Design review: a minibinder for an Hsp90 ATPase activator homologue domain

The starting design is a 66-residue minibinder with two helices, modelled against the Activator of Hsp90 ATPase homologue 1/2-like C-terminal domain-containing protein from Propionibacteriales. All structures and binding effects here are computed, not measured.

Target: MPEATGELRDGSHIAISRAFDAPIERIWAAVTDPALLQRWYGTWTGDPASGEVTLAVTSEGDTEGSPLRIDECRSPDLLRVTTLHPVFQWRLALELAETDGVTTLTLVQDFDEGDDVSSIGPGWEYYLDRLVAVETGGDLAEVNFERDYFPAQQRYYRDLGEAMTF

Starting binder: MKKESKKEIENHRKVFFKQFGKSLYLLFLEAEYEGKSPEEIQKKLDKKLENWKKKFEKLMKFVKSQ

This is the structural model for those sequences.
């Protein structure tokens, strides 16, 4: 059973990290290249230079997608994005750092009061473990959301959400 | 300010209803995992539906403004 790893940061952020025996450019591509992202999460279309793309979470059956604003992109170590939905505006960052041939990827979500941290956190643990499986030649079928992530990790993330300040 | 297209608005509605369905599914997964009574499940459902009514009102207000 995978254990929850998320940490509260800066009052209202959750940071979830994974380490990879791979150079930073490889992990950057796995999280930004639409074909590589498709292996574990979803894909996107459009022109990033315009500041906005259409992200489809194809792993959840979304083929049409929704707008995603690119707030900052500093290849190969920082991507900040905001989902552009009138009700659901998620603020996400991907931070990468390489030391001694090991790249650490940290996903950071900046939450609003009332966001459902208890389900969002386990969701990201699940997807990041899908990325680990892809990068290590593991079996995606062994990464099972209902078996290992939610509701199993729900209490851990509920406690983090209750500790947040806004 | 630029208004959003009919397709963009339709996509916002699709995302909204997908998130609503997901939220209900997760409620029942949690209730089953914790062995909640039918009464406890009903209370959680009522509270969740009240919160989703507010989210629906926010979406409809946005759509009307377009």

Helix 1 makes most of the interface. Its His12, Val15, Phe16 and Gln19 gather around the target's His85–Phe88 loop, while Lys14 and Lys22 pair with target Glu64 and Glu60. Farther along, binder Tyr25, Leu26, Leu29, Glu30 and Tyr33 meet the target between Phe145 and Gln154. Helix 2 rests Trp52, Lys55, Leu59 and Phe62 on target Pro86–Phe88. Each round edits the incumbent, the best design so far, and edits carry forward only where stated.

Round 1. Upon p.Val15Asn, the complex is predicted to form about as readily. Asparagine lies against target His85 as valine does, suggesting that this helix 1 site tolerates a small polar group. The starting design remains the incumbent.

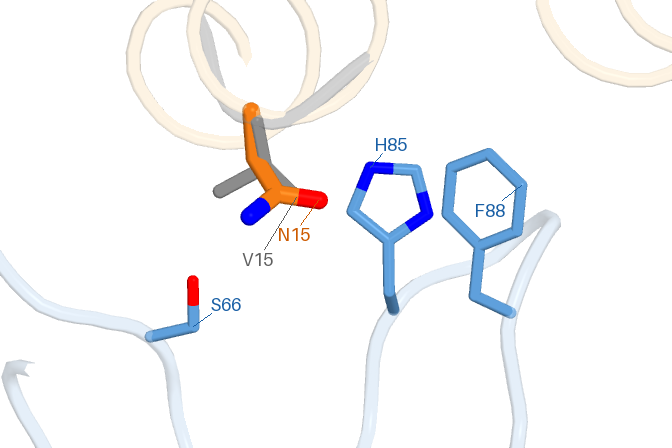
The p.Val15Asn site with target Ser66, His85 and Phe88, showing the old side chain in gray, the new in orange and the target in blue. Throughout, dashed lines are the polar contacts of just the one model drawn; only those that persist from model to model count as bonds in the text.

Round 2. For the p.Trp52Met variant, we'd expect weaker binding than the incumbent's. Tryptophan packs from helix 2 against target Phe88, which methionine only grazes, and binder Phe16 loses target Val87. A flexible chain may support this hydrophobic cluster less well than a ring.

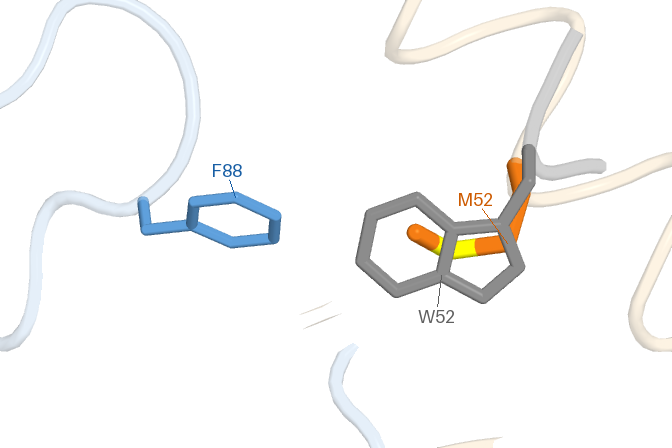
The p.Trp52Met site with target Phe88.

Round 3. Modelling p.Glu30Asp with p.Phe62Ile suggests much poorer binding. In the incumbent, Glu30 lies on target Phe150 and hydrogen-bonds to Gln154, while Phe62 covers target Pro86. The variant cannot be placed reliably, so its contacts are unknown and neither shortened side chain can be singled out.

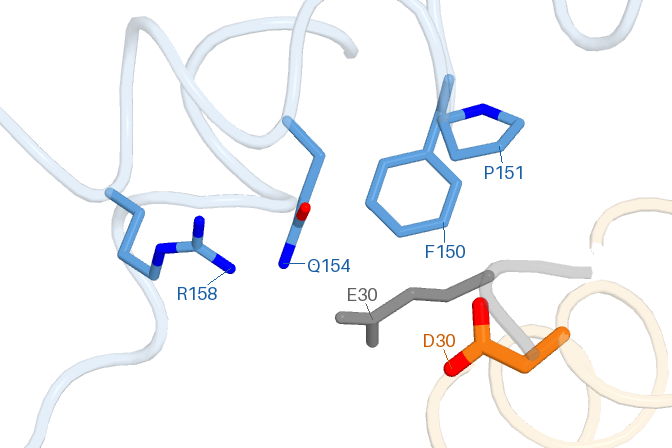
The p.Glu30Asp site, with the variant laid onto the earlier pose beside target Phe150, Pro151, Gln154 and Arg158.

Round 4. Engineered into the incumbent, p.Arg13Tyr and p.Lys55Gly roughly preserve predicted binding. Position 13 in helix 1 has no lasting target contact either way. Glycine gives up most of Lys55's contact with target Val87, while binder Leu59 moves from Val87 to Pro86 and binder Glu34 reaches target Pro151. Neither edit is kept.

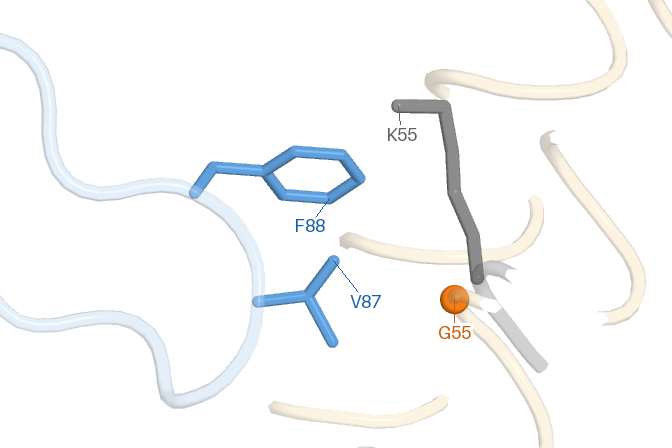
The p.Lys55Gly site with target Val87 and Phe88.

Round 5. Upon p.His12Phe and p.Trp52Phe, the complex is predicted to form more readily. Phe12 retains histidine's backbone hydrogen bond to target His85 and its packing on Pro67, His85 and Pro86, a proline-rich patch that plausibly suits a nonpolar ring. Phe52 leaves target Phe88, so losing that contact cannot alone explain round 2.

The pose shifts: binder Asn11 now hydrogen-bonds to target Gly65 and Ser66, binder Lys18 replaces Lys22 at target Glu60, and the Lys14 salt bridge goes. Credit cannot be divided between the edits, and both enter the new incumbent.

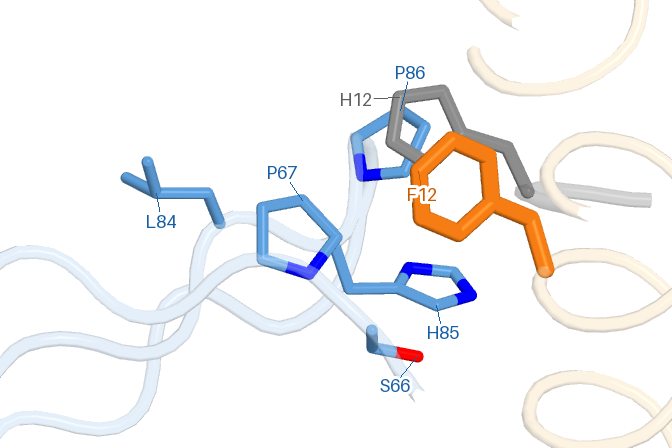
The p.His12Phe site with target Ser66, Pro67, Leu84, His85 and Pro86.

Round 6. With p.Asn11Thr and p.Lys44Gln, we'd expect weaker binding. Threonine touches target Ser66 but lacks asparagine's hydrogen bonds to it and the Gly65 backbone. Gln44 removes a positive charge near target Arg158 and makes no stable contact. The lost bonds may outweigh that relief, though the edits are not separated.

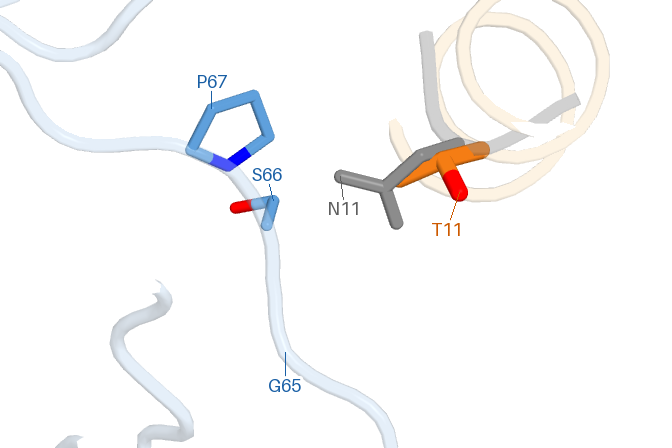
The p.Asn11Thr site with target Gly65, Ser66 and Pro67, the old binder laid onto the new pose.

Round 7. Modelling p.Lys55Gly alone suggests better binding. Lysine rests on target Val87, which glycine hardly reaches, so the contacts do not explain the gain. Removing a charge beside a hydrophobic loop may help, but the neutral round 4, with a different background and an extra edit, suggests that context matters. Gly55 joins the incumbent.

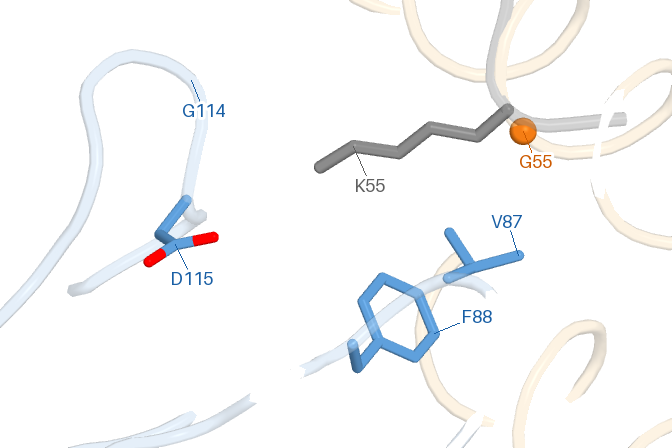
The p.Lys55Gly site with target Val87, Phe88, Gly114 and Asp115.

Round 8. Engineered into the incumbent, p.Tyr25His greatly loosens predicted binding. Tyrosine now packs from helix 1 against target Phe150 and Pro151, whereas histidine hydrogen-bonds to target Glu146. The pose moves and binder Asn11 loses its hydrogen bonds. The smaller, more polar ring probably suits this hydrophobic surface poorly.

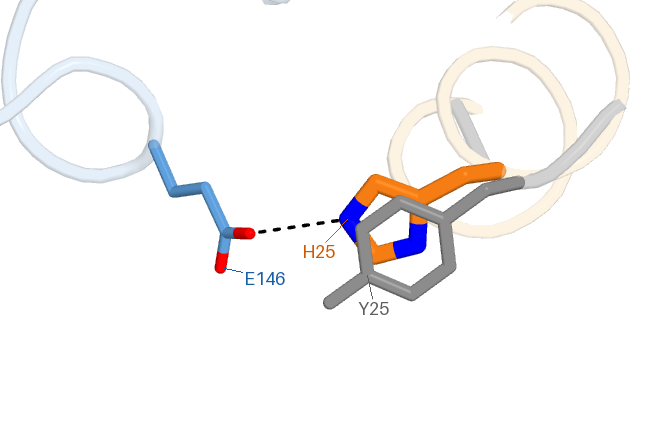
The p.Tyr25His site with target Glu146, the old binder laid onto the new pose.

Round 9. Upon p.Lys18Arg and p.Asn51Lys, the complex is predicted to form less readily. Arg18 trades lysine's salt bridge with target Glu60 for bridges with Asp62 and Glu64. In helix 2, Lys51 hydrogen-bonds to the target's Gly114 backbone, which asparagine only brushes. These gains may not repay a shifted pose that separates binder Asn11 and Gln19 from target Ser66 and Ser119.

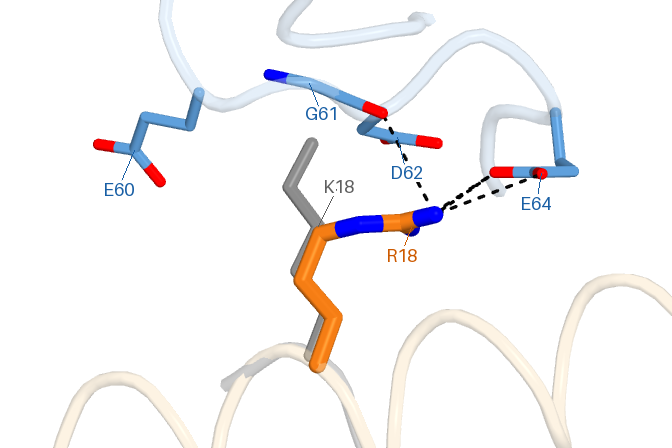
The p.Lys18Arg site with target Glu60, Gly61, Asp62 and Glu64, the old binder laid onto the new pose.

Round 10. For the p.Glu34Lys variant, we'd expect far weaker binding. Glu34, in the loop between the helices, forms a salt bridge with target Arg158. Lysine finds no partner and the binder shifts. Reversing the charge probably turns attraction into repulsion.

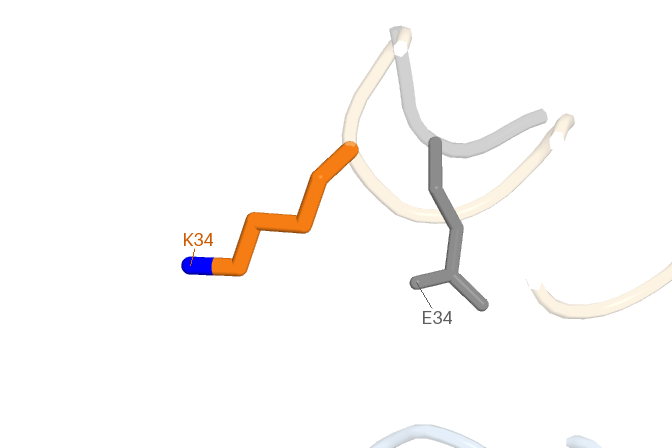
The p.Glu34Lys site, the old binder laid onto the new pose, with no target residue near enough to draw.

Round 11. Modelling p.Glu4Met with p.Lys18Arg suggests poorer binding. Near the binder's N-terminus, methionine loses glutamate's faint contact with target Pro67. Arg18 again leaves target Glu60 for Asp62 and Glu64, with the same losses at Ser66 and Ser119. The repetition points to arginine pulling helix 1 aside, although it is never tested alone.

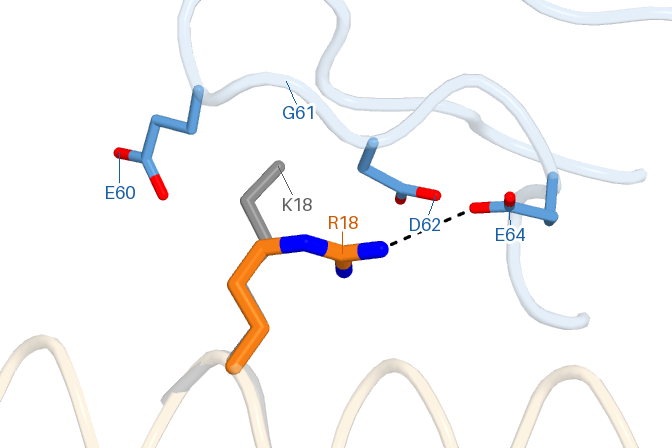
The p.Lys18Arg site beside target Glu60, Gly61, Asp62 and Glu64, the old binder laid onto the new pose.

Round 12. Engineered into the incumbent, p.Lys7Val and p.Lys44Asp sharply loosen predicted binding. Lys7 lies against target Glu64, and Lys44, though near target Arg158, pairs with Glu162. Neither replacement holds a contact, and the pose shifts. Each edit removes a long, basic side chain beside an acid, so either could be responsible.

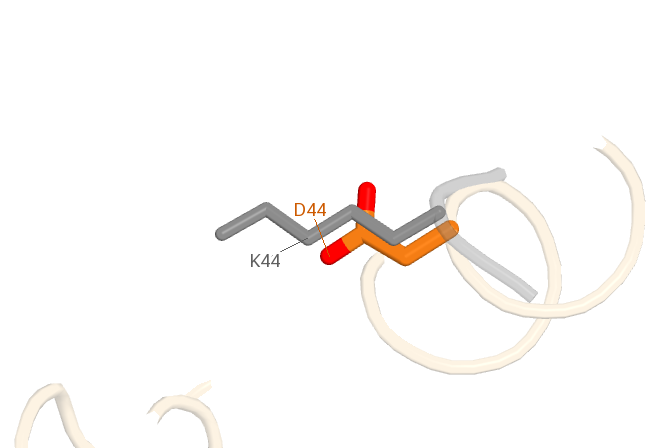
The p.Lys44Asp site, the old binder laid onto the new pose, with no target residue within drawing range.

Round 13. Upon p.Tyr25Leu and p.Glu34Asp, the complex is predicted to form far less readily. Leucine keeps target Phe150 but loses Pro151, while aspartate keeps the bridge to target Arg158 and adds Arg155. With the charge pairing intact, position 25 is the likelier cause, consistent with round 8 but not isolated here.

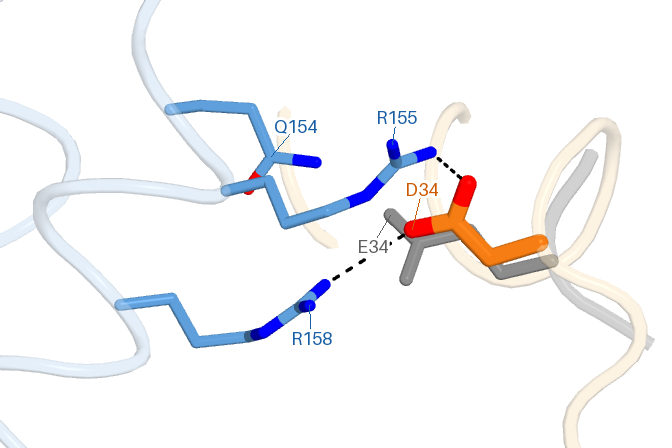
The p.Glu34Asp site with target Gln154, Arg155 and Arg158.

Round 14. With p.Lys22Glu and p.Glu34Asn, we'd expect much weaker binding. Glu22 loses lysine's packing on target Ser119 and Phe150. Asn34 swaps the salt bridge to target Arg158 for a hydrogen bond to Gln154. Both the lost packing and the lost charge pair plausibly contribute.

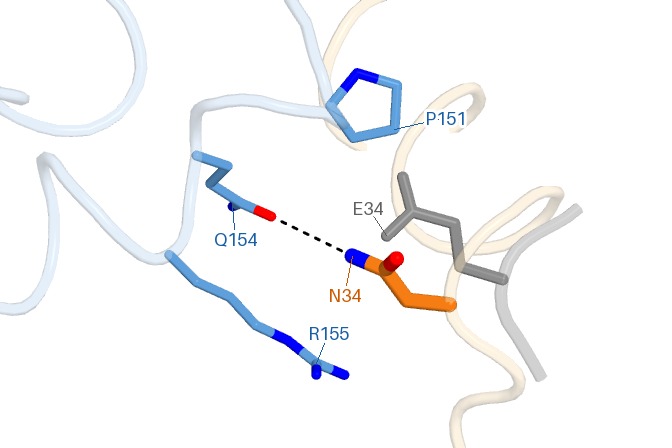
The p.Glu34Asn site with target Pro151, Gln154 and Arg155, the old binder laid onto the new pose.

Round 15. Modelling p.Lys2Arg with p.Met60Glu suggests far poorer binding. Arginine fails to keep the N-terminal salt bridge between Lys2 and target Glu52, and the pose moves. Position 60 in helix 2 has no persistent target contact before or after, so the contacts hardly account for so large a drop.

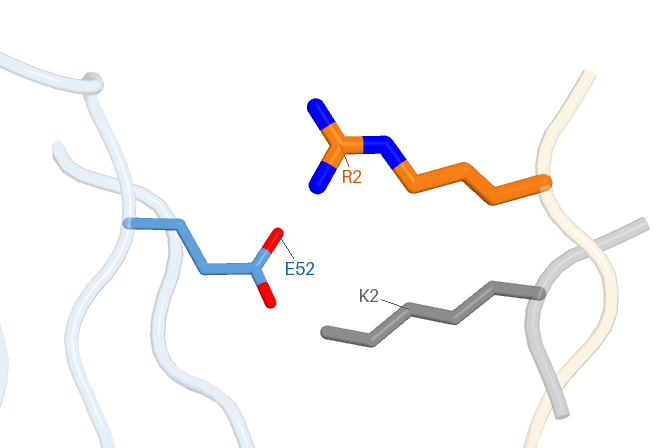
The p.Lys2Arg site with target Glu52.

Round 16. Engineered into the incumbent, p.Asn11Arg and p.Lys22Val greatly loosen predicted binding. Arg11 keeps the hydrogen bonds to target Gly65 and Ser66 and adds a salt bridge to Asp62. Val22 retains target Phe150 but loses Ser119, as does binder Gln19. The shorter residue at 22 may be the cause, though a bulky Arg11 could also displace its neighbours.

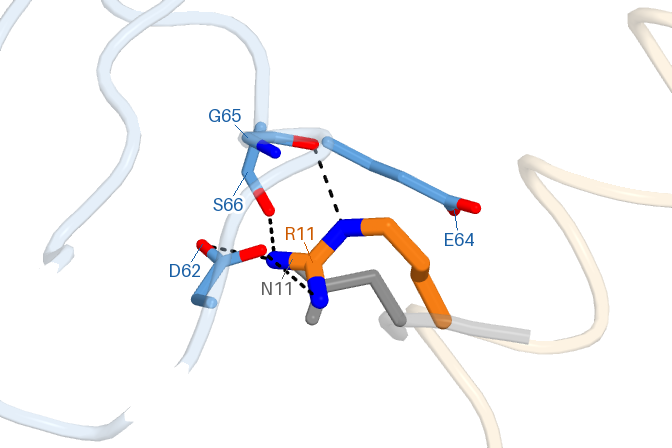
The p.Asn11Arg site with target Asp62, Glu64, Gly65 and Ser66.

Round 17. Upon p.Gln19Glu, the complex is predicted to form much less readily. Glutamate still lies on target Phe88, but loses glutamine's hydrogen bond to Ser119 and sits near target Glu60 in a shifted pose. The side chains are nearly the same shape, which implicates the added charge and the missing amide donor.

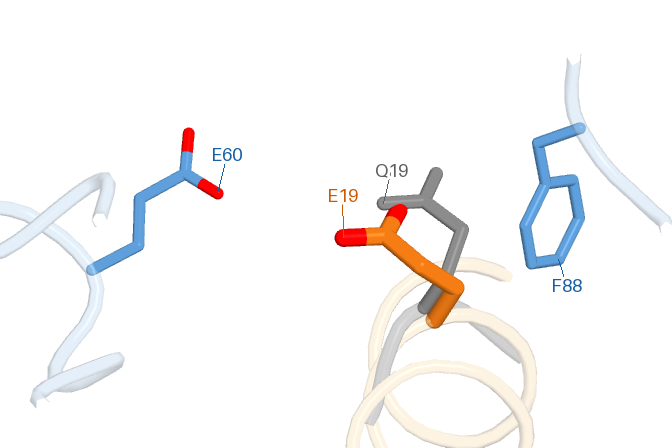
The p.Gln19Glu site with target Glu60 and Phe88, the old binder laid onto the new pose.

The best design overall is the round 7 incumbent, carrying p.His12Phe, p.Trp52Phe and p.Lys55Gly. It is predicted to bind better than the start, with a confidently modelled interface.

Final binder: MKKESKKEIENFRKVFFKQFGKSLYLLFLEAEYEGKSPEEIQKKLDKKLENFKKGFEKLMKFVKSQ

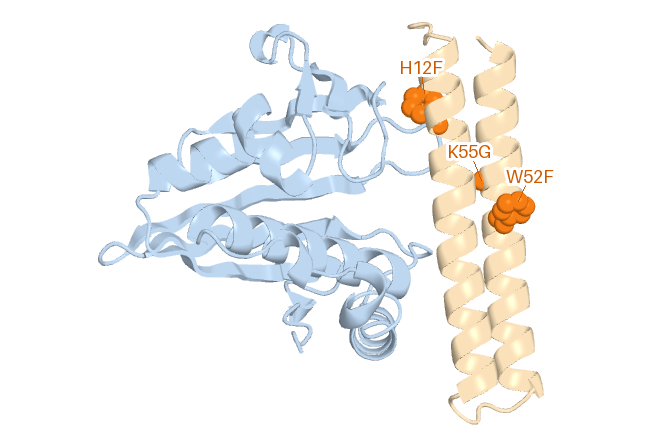
The final complex, with the target pale blue, the binder pale orange and side chains that differ from the start as orange spheres.

The predictions favor a binder that covers the target's Pro67 and His85–Phe88 with nonpolar groups, here Phe12, Phe16, Phe20, Leu59 and Phe62. Binder position 15 tolerates asparagine, and 55 can do without a side chain. On target Phe150 and Pro151, they favor tyrosine at binder position 25, backed by Leu26 and Leu29.

Around this packing, the clearest predicted preferences are a neutral amide at binder position 19, facing target Ser119, and an acid at 34, facing target Arg158. Paired edits more tentatively support binder Asn11 at target Gly65 and Ser66, Lys18 at Glu60, and the long Lys22 across Ser119 and Phe150.

The predictions argue against a negative charge at binder position 19, a positive charge at 34, a smaller residue at 25 and methionine at 52. They also caution against chasing new salt bridges to target Asp62, since every variant that gains one loses the Gln19 bond to target Ser119 and is expected to bind more weakly.